# Fitting a minibinder to ferrous iron transport protein A

An arginine sits in a loop of ferrous iron transport protein A, from Gammaproteobacteria, offering a partner both a positive charge and a long side chain to lean on. Nearby lie an exposed strand edge and a leucine-rich helix. What should a 73-residue minibinder bring to such a surface?

Target sequence: MDAAVAADNIVTLDHVPTWAQARITRIQGDKGLARRLLGLGLRVGSEITVLQQRRRGVVVASAGTRVALGSSVADKLLMQPLDQ

Starting binder: MERRVRLESLPRRIRDFLLEHLPYFGMTADVEIRAIPEPDGTTLLIESPDGRRAALIADPNGDPLILRPARNQ

Co-folded model of the target and the binder:
């Protein structure tokens, strides 16, 4: 009854709409990717805003930092949308 | 070892990614780029004439992973 509800809004970062806020719930990928993201302050629990969705990647803002993430990174970040 | 490279000589995926995203960091194609090979990819250090700096991390397949501002070096 409940597992689908818990996962029904989880999307990869490349599917978060521009100007939407979302929280990182899981980083899929190797430990090197997770370490690189942690060095930028991007970790499970981080809240981000998508500033721009592009064909080759996405620009996000988190805690005053803007970074562009390639498509192979964006499809490994599982996000919980943050709505009203 | 670092070496200087031209933006025009970068692999297309890297070059296109930079051209698409550098403006978001206040930078243009008028940059100096130094490539640092690493065991798991390449880091490109990017500097514009006005002193703005950024770093691009690419994987061994040449996919751009992360473009971020750089300040401490």
């Amino acid at each position: 009854m409940d597992a689908a509800v818990a996962a029904d809004n989880i999307v990869t970062l490349d599917h978060v709409p521009t100007w939407a806020q979302a929280r990182i719930t899981r980083i899929q990928g190797d430990k090197g990717l997770a370490r690189r993201l942690l060095g930028l302050g991007l970790r499970v629990g981080s809240e981000i805003t998508v500033l721009q969705q592009r064909r080759r990647g996405v620009v996000v803002a988190s805690a005053g930092t803007r970074v562009a993430l390639g498509s192979s990174v964006a499809d490994k970040l599982l996000m919980q949308p943050l709505d009203q | 070892m670092e070496r200087r490279v031209r933006l025009e000589s970068l692999p297309r995926r890297i070059r296109d990614f930079l051209l698409e995203h550098l403006p978001y960091f206040g930078m243009t194609a008028d940059v100096e780029i130094r490539a640092i090979p690493e065991p798991d990819g390449t880091t490109l250090l990017i500097e514009s004439p006005d002193g703005r700096r950024a770093a691009l991390i690419a994987d061994p397949n040449g996919d751009p992973l992360i473009l971020r501002p750089a300040r401490n070096q």

All structures and outcomes here are computed, and none has been measured in an experiment.

At the start, the binder's first helix meets that arginine, the target's R56, while its fourth strand pairs with the target's backbone at A68 and G70. Each trial makes substitutions in the template, meaning the best binder so far.

## Trial 1

Do H21→F, Y24→S and L65→Q together improve binding, or are they a liability? They are predicted to be a severe liability. In the template, H21 touches the target's R56 and A68, Y24 covers its L51, Q52, V59 and R66, and L65 meets its G70 and V73. The variant cannot be placed reliably, so no single substitution can take the blame.

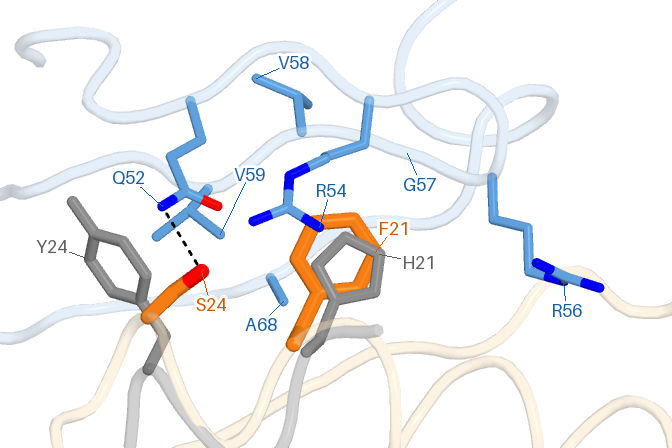
H21→F and Y24→S, with old side chains in gray, new ones in orange, and target residues including Q52, R56, V59 and A68 in blue. In every panel, a dashed line is a polar contact in that particular model; the text goes by what most predictions agree on, which may be fewer bonds.

## Trial 2

Is binding diminished in the D63→H variant? No, predicted binding is about the same, and the template stays. Either side chain merely brushes the target's S72, suggesting that this loop position contributes little.

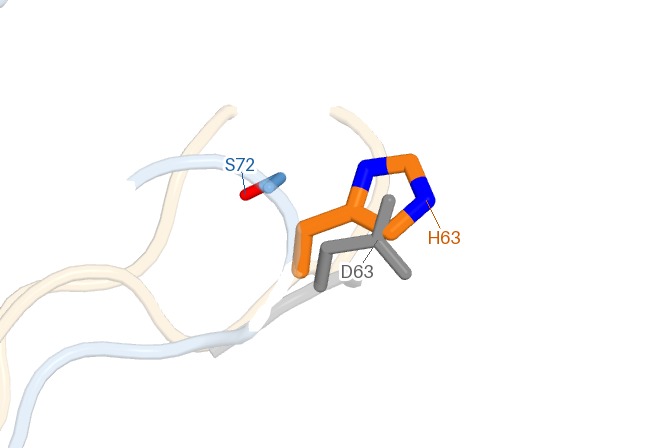
D63→H beside the target's S72.

## Trial 3

Does L65→Y reduce how well the binder holds on? Yes, the modelled hold is greatly reduced. Tyrosine keeps the fourth strand's backbone hydrogen bond to the target's G70 but loses leucine's contact with its V73. The ring may be too bulky to settle there.

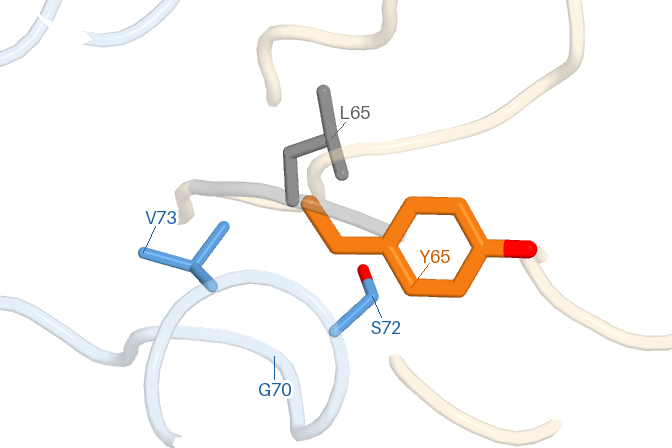
L65→Y near the target's G70, S72 and V73.

## Trial 4

How would E38→R, D63→N and R68→H change engagement with the target? They strengthen predicted engagement, and all three enter the template. Position 38, in the first strand, gives up a faint contact with the target's R36, and N63 still grazes its S72. H68 stays against the target's L40 but leaves its V67. Elsewhere, the binder's Y24 gains a hydrogen bond to the target's Q52 and stops packing against its R66. These shifts do not clearly explain the gain.

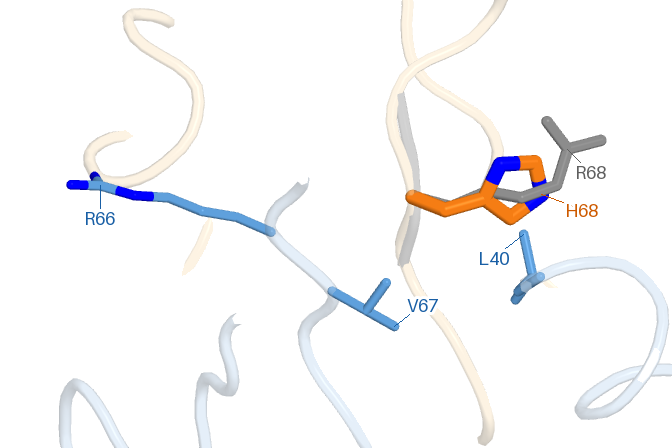
R68→H with the target's L40, R66 and V67.

## Trial 5

Does F17→S weaken or strengthen binding? It weakens predicted binding. From the first helix, phenylalanine lies against the target's R56, A68, L69 and G70, whereas serine makes no lasting contact. The binder's H21 also loses the target's G57. A small polar group probably leaves this patch uncovered.

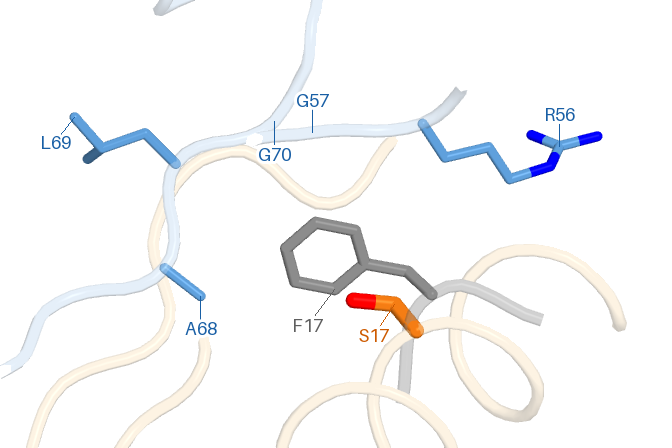
F17→S with the target's R56, A68, L69 and G70.

## Trial 6

Is L65→I harmful or helpful to the complex? Harmful, by prediction. Isoleucine keeps the contacts with the target's G70 and V73, and the binder's I66 even gains one with the target's R36, so the contacts do not explain the loss. Perhaps branching next to the backbone fits poorly here.

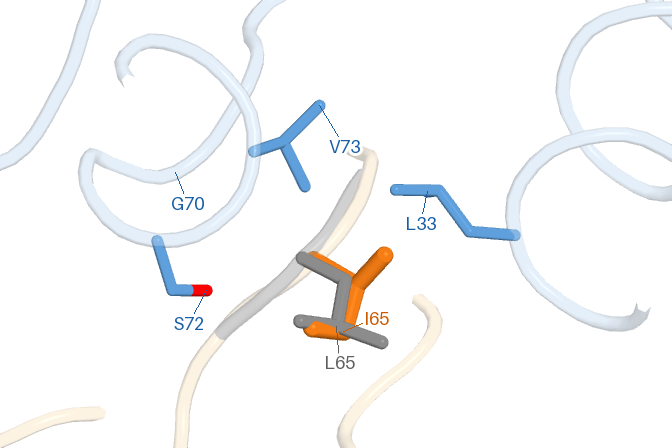
L65→I near the target's L33, G70 and V73.

## Trial 7

Do F17→N, I66→M and L67→F improve binding, or are they a liability? The prediction makes them a major liability. N17 only grazes the target's R56, and M66 trades the target's L37, L40 and L69 for its R36. F67 keeps the backbone hydrogen bond to the target's A68 but loses the packing there. Giving up so much nonpolar contact at once is a plausible cause.

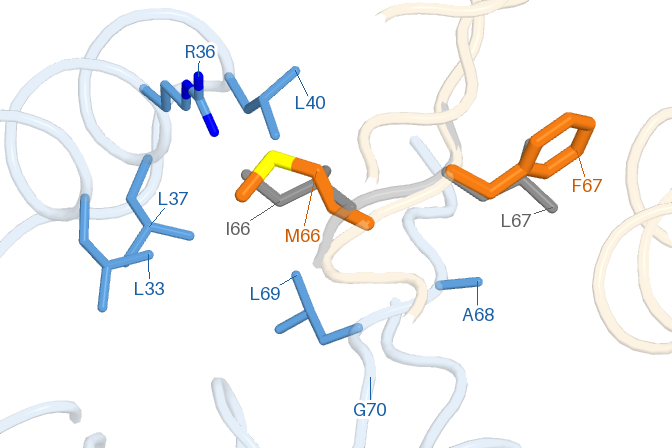
I66→M and L67→F with the target's R36, L37, L40, A68 and L69.

## Trial 8

With L65→F, H68→R and P69→D, is binding diminished? Yes, predicted binding falls sharply. In the template's fourth strand, L65 meets the target's G70 and V73, H68 rests on its L40, and P69 skims its T65 and R66. The variant has no dependable binding geometry. A ring at position 65 recalls trial 3, but its effect is not isolated.

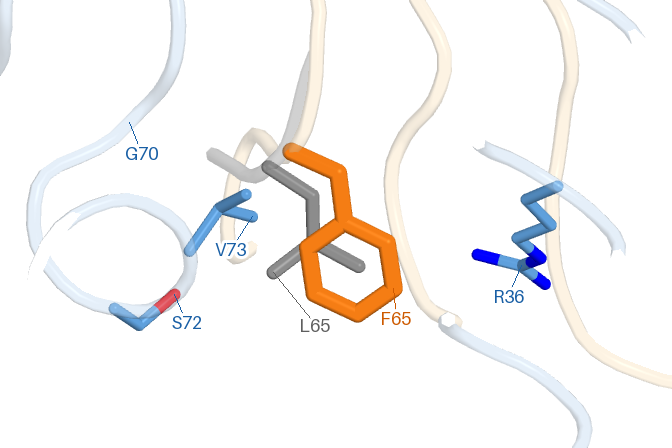
L65→F with the target's R36, G70, S72 and V73.

## Trial 9

Does L67→F alone loosen the binder's hold? No, the computed hold is essentially unaffected, and the template keeps leucine. Both residues lie against the target's A68 and hydrogen-bond to its backbone, though some contacts shift elsewhere. The loss in trial 7 therefore probably arises from the other substitutions or their combination with this one.

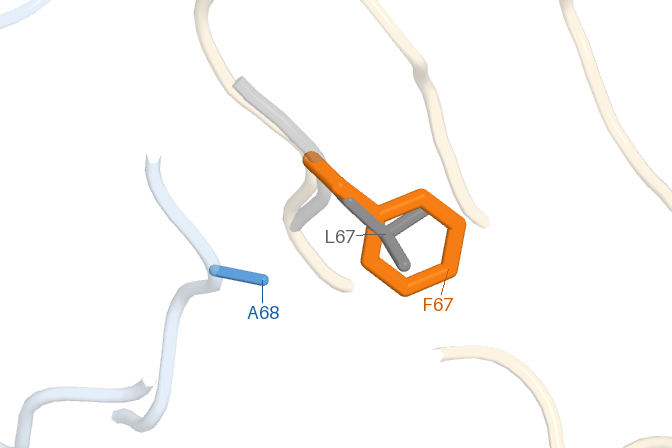
L67→F beside the target's A68.

## Trial 10

How would L67→R change engagement? It greatly weakens predicted engagement. Leucine sits against the target's A68, where the strands pair, but with arginine no reliable arrangement emerges. Burying a charge against a nonpolar surface is costly, which could explain why phenylalanine is tolerated and arginine is not.

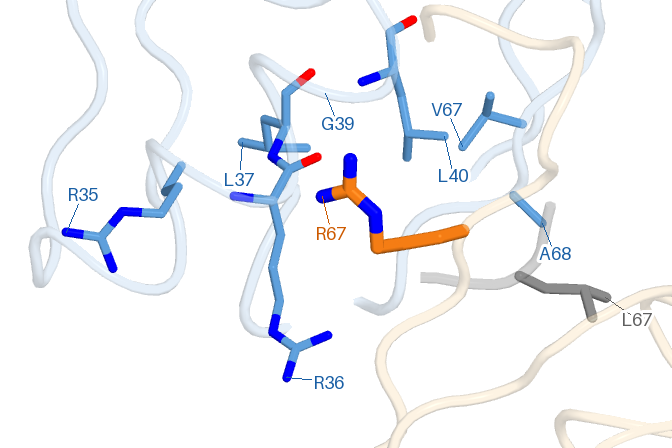
L67→R, with the variant laid onto the earlier design's pose, near the target's L40, V67 and A68.

## Trial 11

Do E20→K, I57→V and P64→R weaken or strengthen binding? They weaken it greatly in the model. K20 loses glutamate's contact with the target's R54, possibly through charge repulsion, while V57 still touches its R36. In the loop, R64 forms a salt bridge to the target's D30, where proline only skims its G70 and S72. Yet the binder's F17 and L65 lose the target's R56 and V73, respectively. A new salt bridge does not guarantee a better interface.

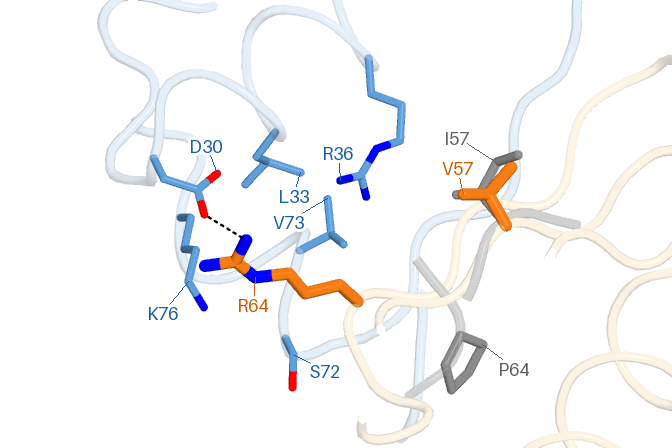
P64→R and I57→V, with the old binder laid onto the new pose, near the target's D30, R36 and S72.

## Trial 12

Are F17→Y, E20→V and I66→Y harmful or helpful? Together they are predicted to be very harmful. Y66 adds the target's L33, R36 and V73 to isoleucine's contacts, and V20 still meets its R54. However, Y17 only brushes the patch that phenylalanine covers, and the binder's D16 loses its salt bridge to the target's R56. Losses along the helix may outweigh the strand's wider reach.

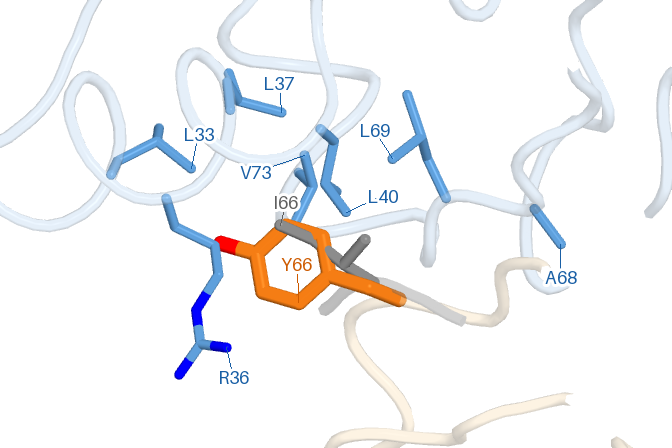
I66→Y among the target's L33, R36, L37, L40, L69 and V73.

## Trial 13

Does D16→E improve binding, or is it a liability? Neither; it is predicted to be neutral, and aspartate stays. Both acids reach from the first helix to pack and form a salt bridge with the target's R56, so their exact length seems unimportant.

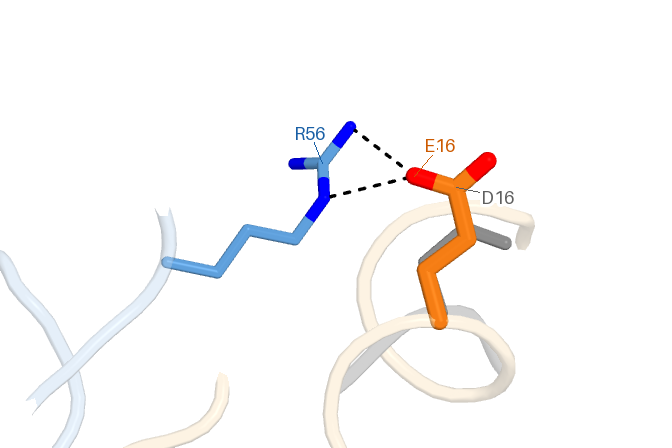
D16→E beside the target's R56.

## Trial 14

Is binding diminished with F17→Y alone? Yes, predicted binding is diminished. Tyrosine still touches the target's R56 and gains a hydrogen bond to its A68 backbone, but no longer nestles against its A68, L69 and G70. The binder's D16 and H21 lose some packing too. Accommodating the hydroxyl apparently costs more than the new bond returns.

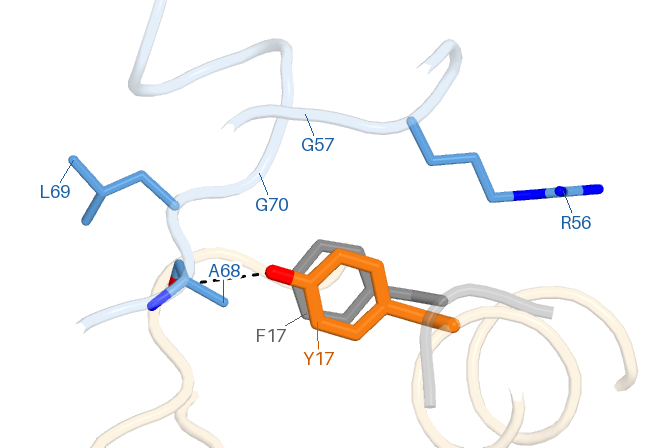
F17→Y with the target's R56, A68, L69 and G70.

## Trial 15

Does Y24→A reduce the binder's hold? No, the predicted hold becomes firmer, and alanine joins the template. This helix position loses its packing and hydrogen bond with the target's Q52, but retains contact with the target's V59 and a backbone hydrogen bond to its R66. The binder's E20 gains a hydrogen bond to the target's R55 backbone. Removing the large ring may let the helix seat more comfortably.

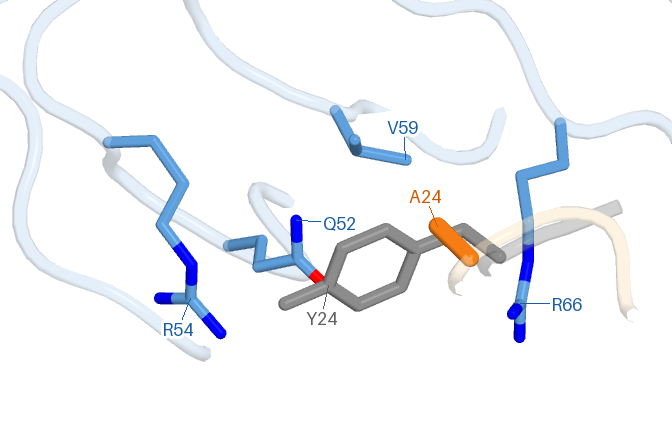
Y24→A with the target's Q52, V59 and R66.

## Trial 16

How would P64→H change engagement? It leaves predicted engagement about unchanged, so proline stays. Where proline skims the target's G70 and S72, histidine rests against its L33, S72 and V73. Meanwhile, the binder's F17 loses the target's R56, and the binder's D40 loses its salt bridge to the target's R36. Gains and losses may cancel.

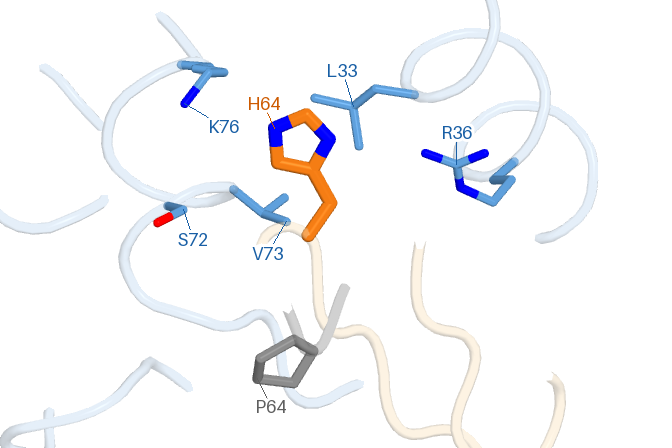
P64→H, with the old binder laid onto the new pose, near the target's L33, S72 and V73.

## Trial 17

Does L65→Q weaken or strengthen binding? Neither; predicted binding is steady, and leucine remains. Glutamine preserves the backbone hydrogen bond to the target's G70 and the contact with its V73. Like leucine, it has neither a ring nor a branch next to the backbone, so shape may matter more here than polarity.

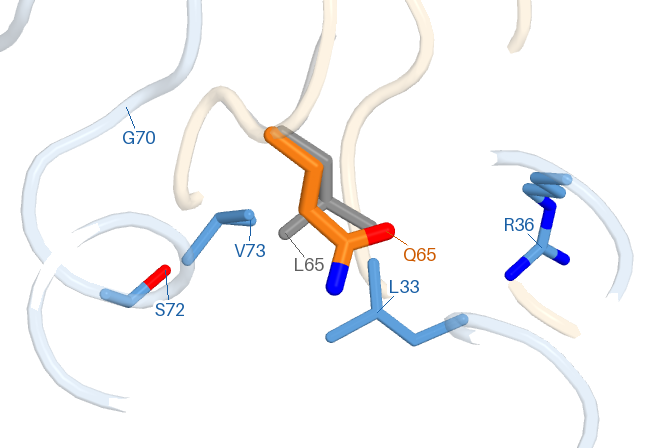
L65→Q near the target's G70, S72 and V73.

## Trial 18

Is H21→F harmful or helpful to the complex? Helpful, by prediction, and it enters the template. Phenylalanine keeps histidine's contacts with the target's R54, R56, G57 and A68 and adds its V59, which plausibly suits a larger, less polar ring. The binder's E20 exchanges hydrogen bonds to the target's loop backbone for a salt bridge with its R56. Trial 1 includes this same substitution, with other changes and an earlier template, so a poor combination need not condemn each member.

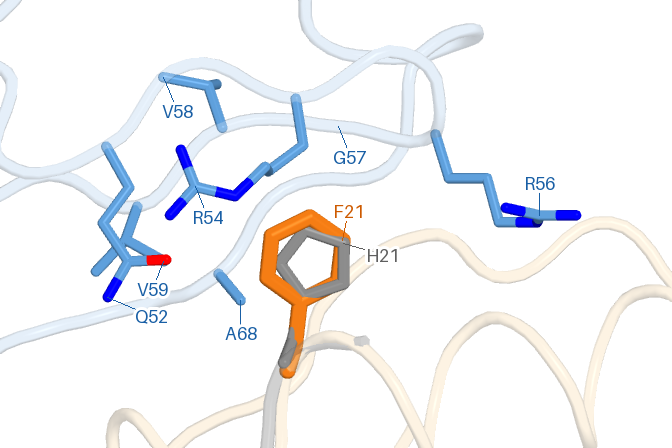
H21→F with the target's R54, R56, G57, V59 and A68.

## What the target wants

The best design comes from trial 18 and carries H21→F, Y24→A, E38→R, D63→N and R68→H. It has a confidently modelled interface and is predicted to bind far better than the start.

Final binder: MERRVRLESLPRRIRDFLLEFLPAFGMTADVEIRAIPRPDGTTLLIESPDGRRAALIADPNGNPLILHPARNQ

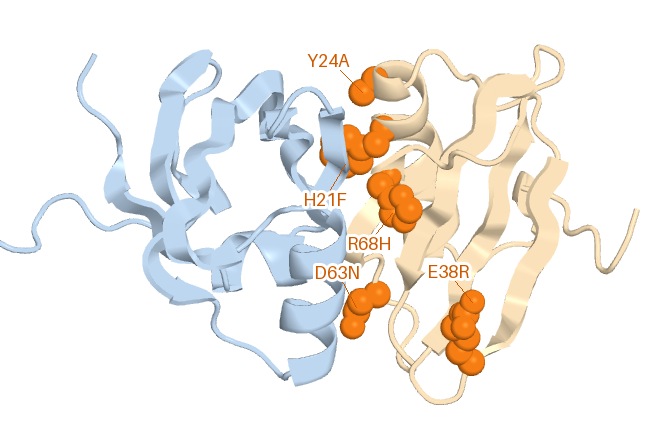
The final complex, with the target in pale blue, the binder in pale orange, and side chains that differ from the start as orange spheres.

On the binder's first helix, the predictions favor phenylalanines at 17 and 21, covering the surface between the target's R56 and A68, with the binder's F25 alongside on the target's R66, V67 and A68. Acids at binder positions 16 and 20 pair with the target's R56, and either acid serves at 16. At 24, alanine is favored over tyrosine.

On the fourth strand, the favored design pairs binder positions 65 and 67 with the target's backbone at G70 and A68. Leucine or glutamine suits 65, and leucine or phenylalanine suits 67. Between them, the binder's I66 meets the target's L37, L40 and L69. The binder's H68 lies against the target's L40 and V67, while the binder's D40 and I57 attend to the target's R36, though none of these roles is tested alone.

The predictions argue against serine or tyrosine at binder position 17, tyrosine or isoleucine at 65, and arginine at 67. Above all, they favor keeping the nonpolar packing around the paired strands, even over a new hydrogen bond or salt bridge.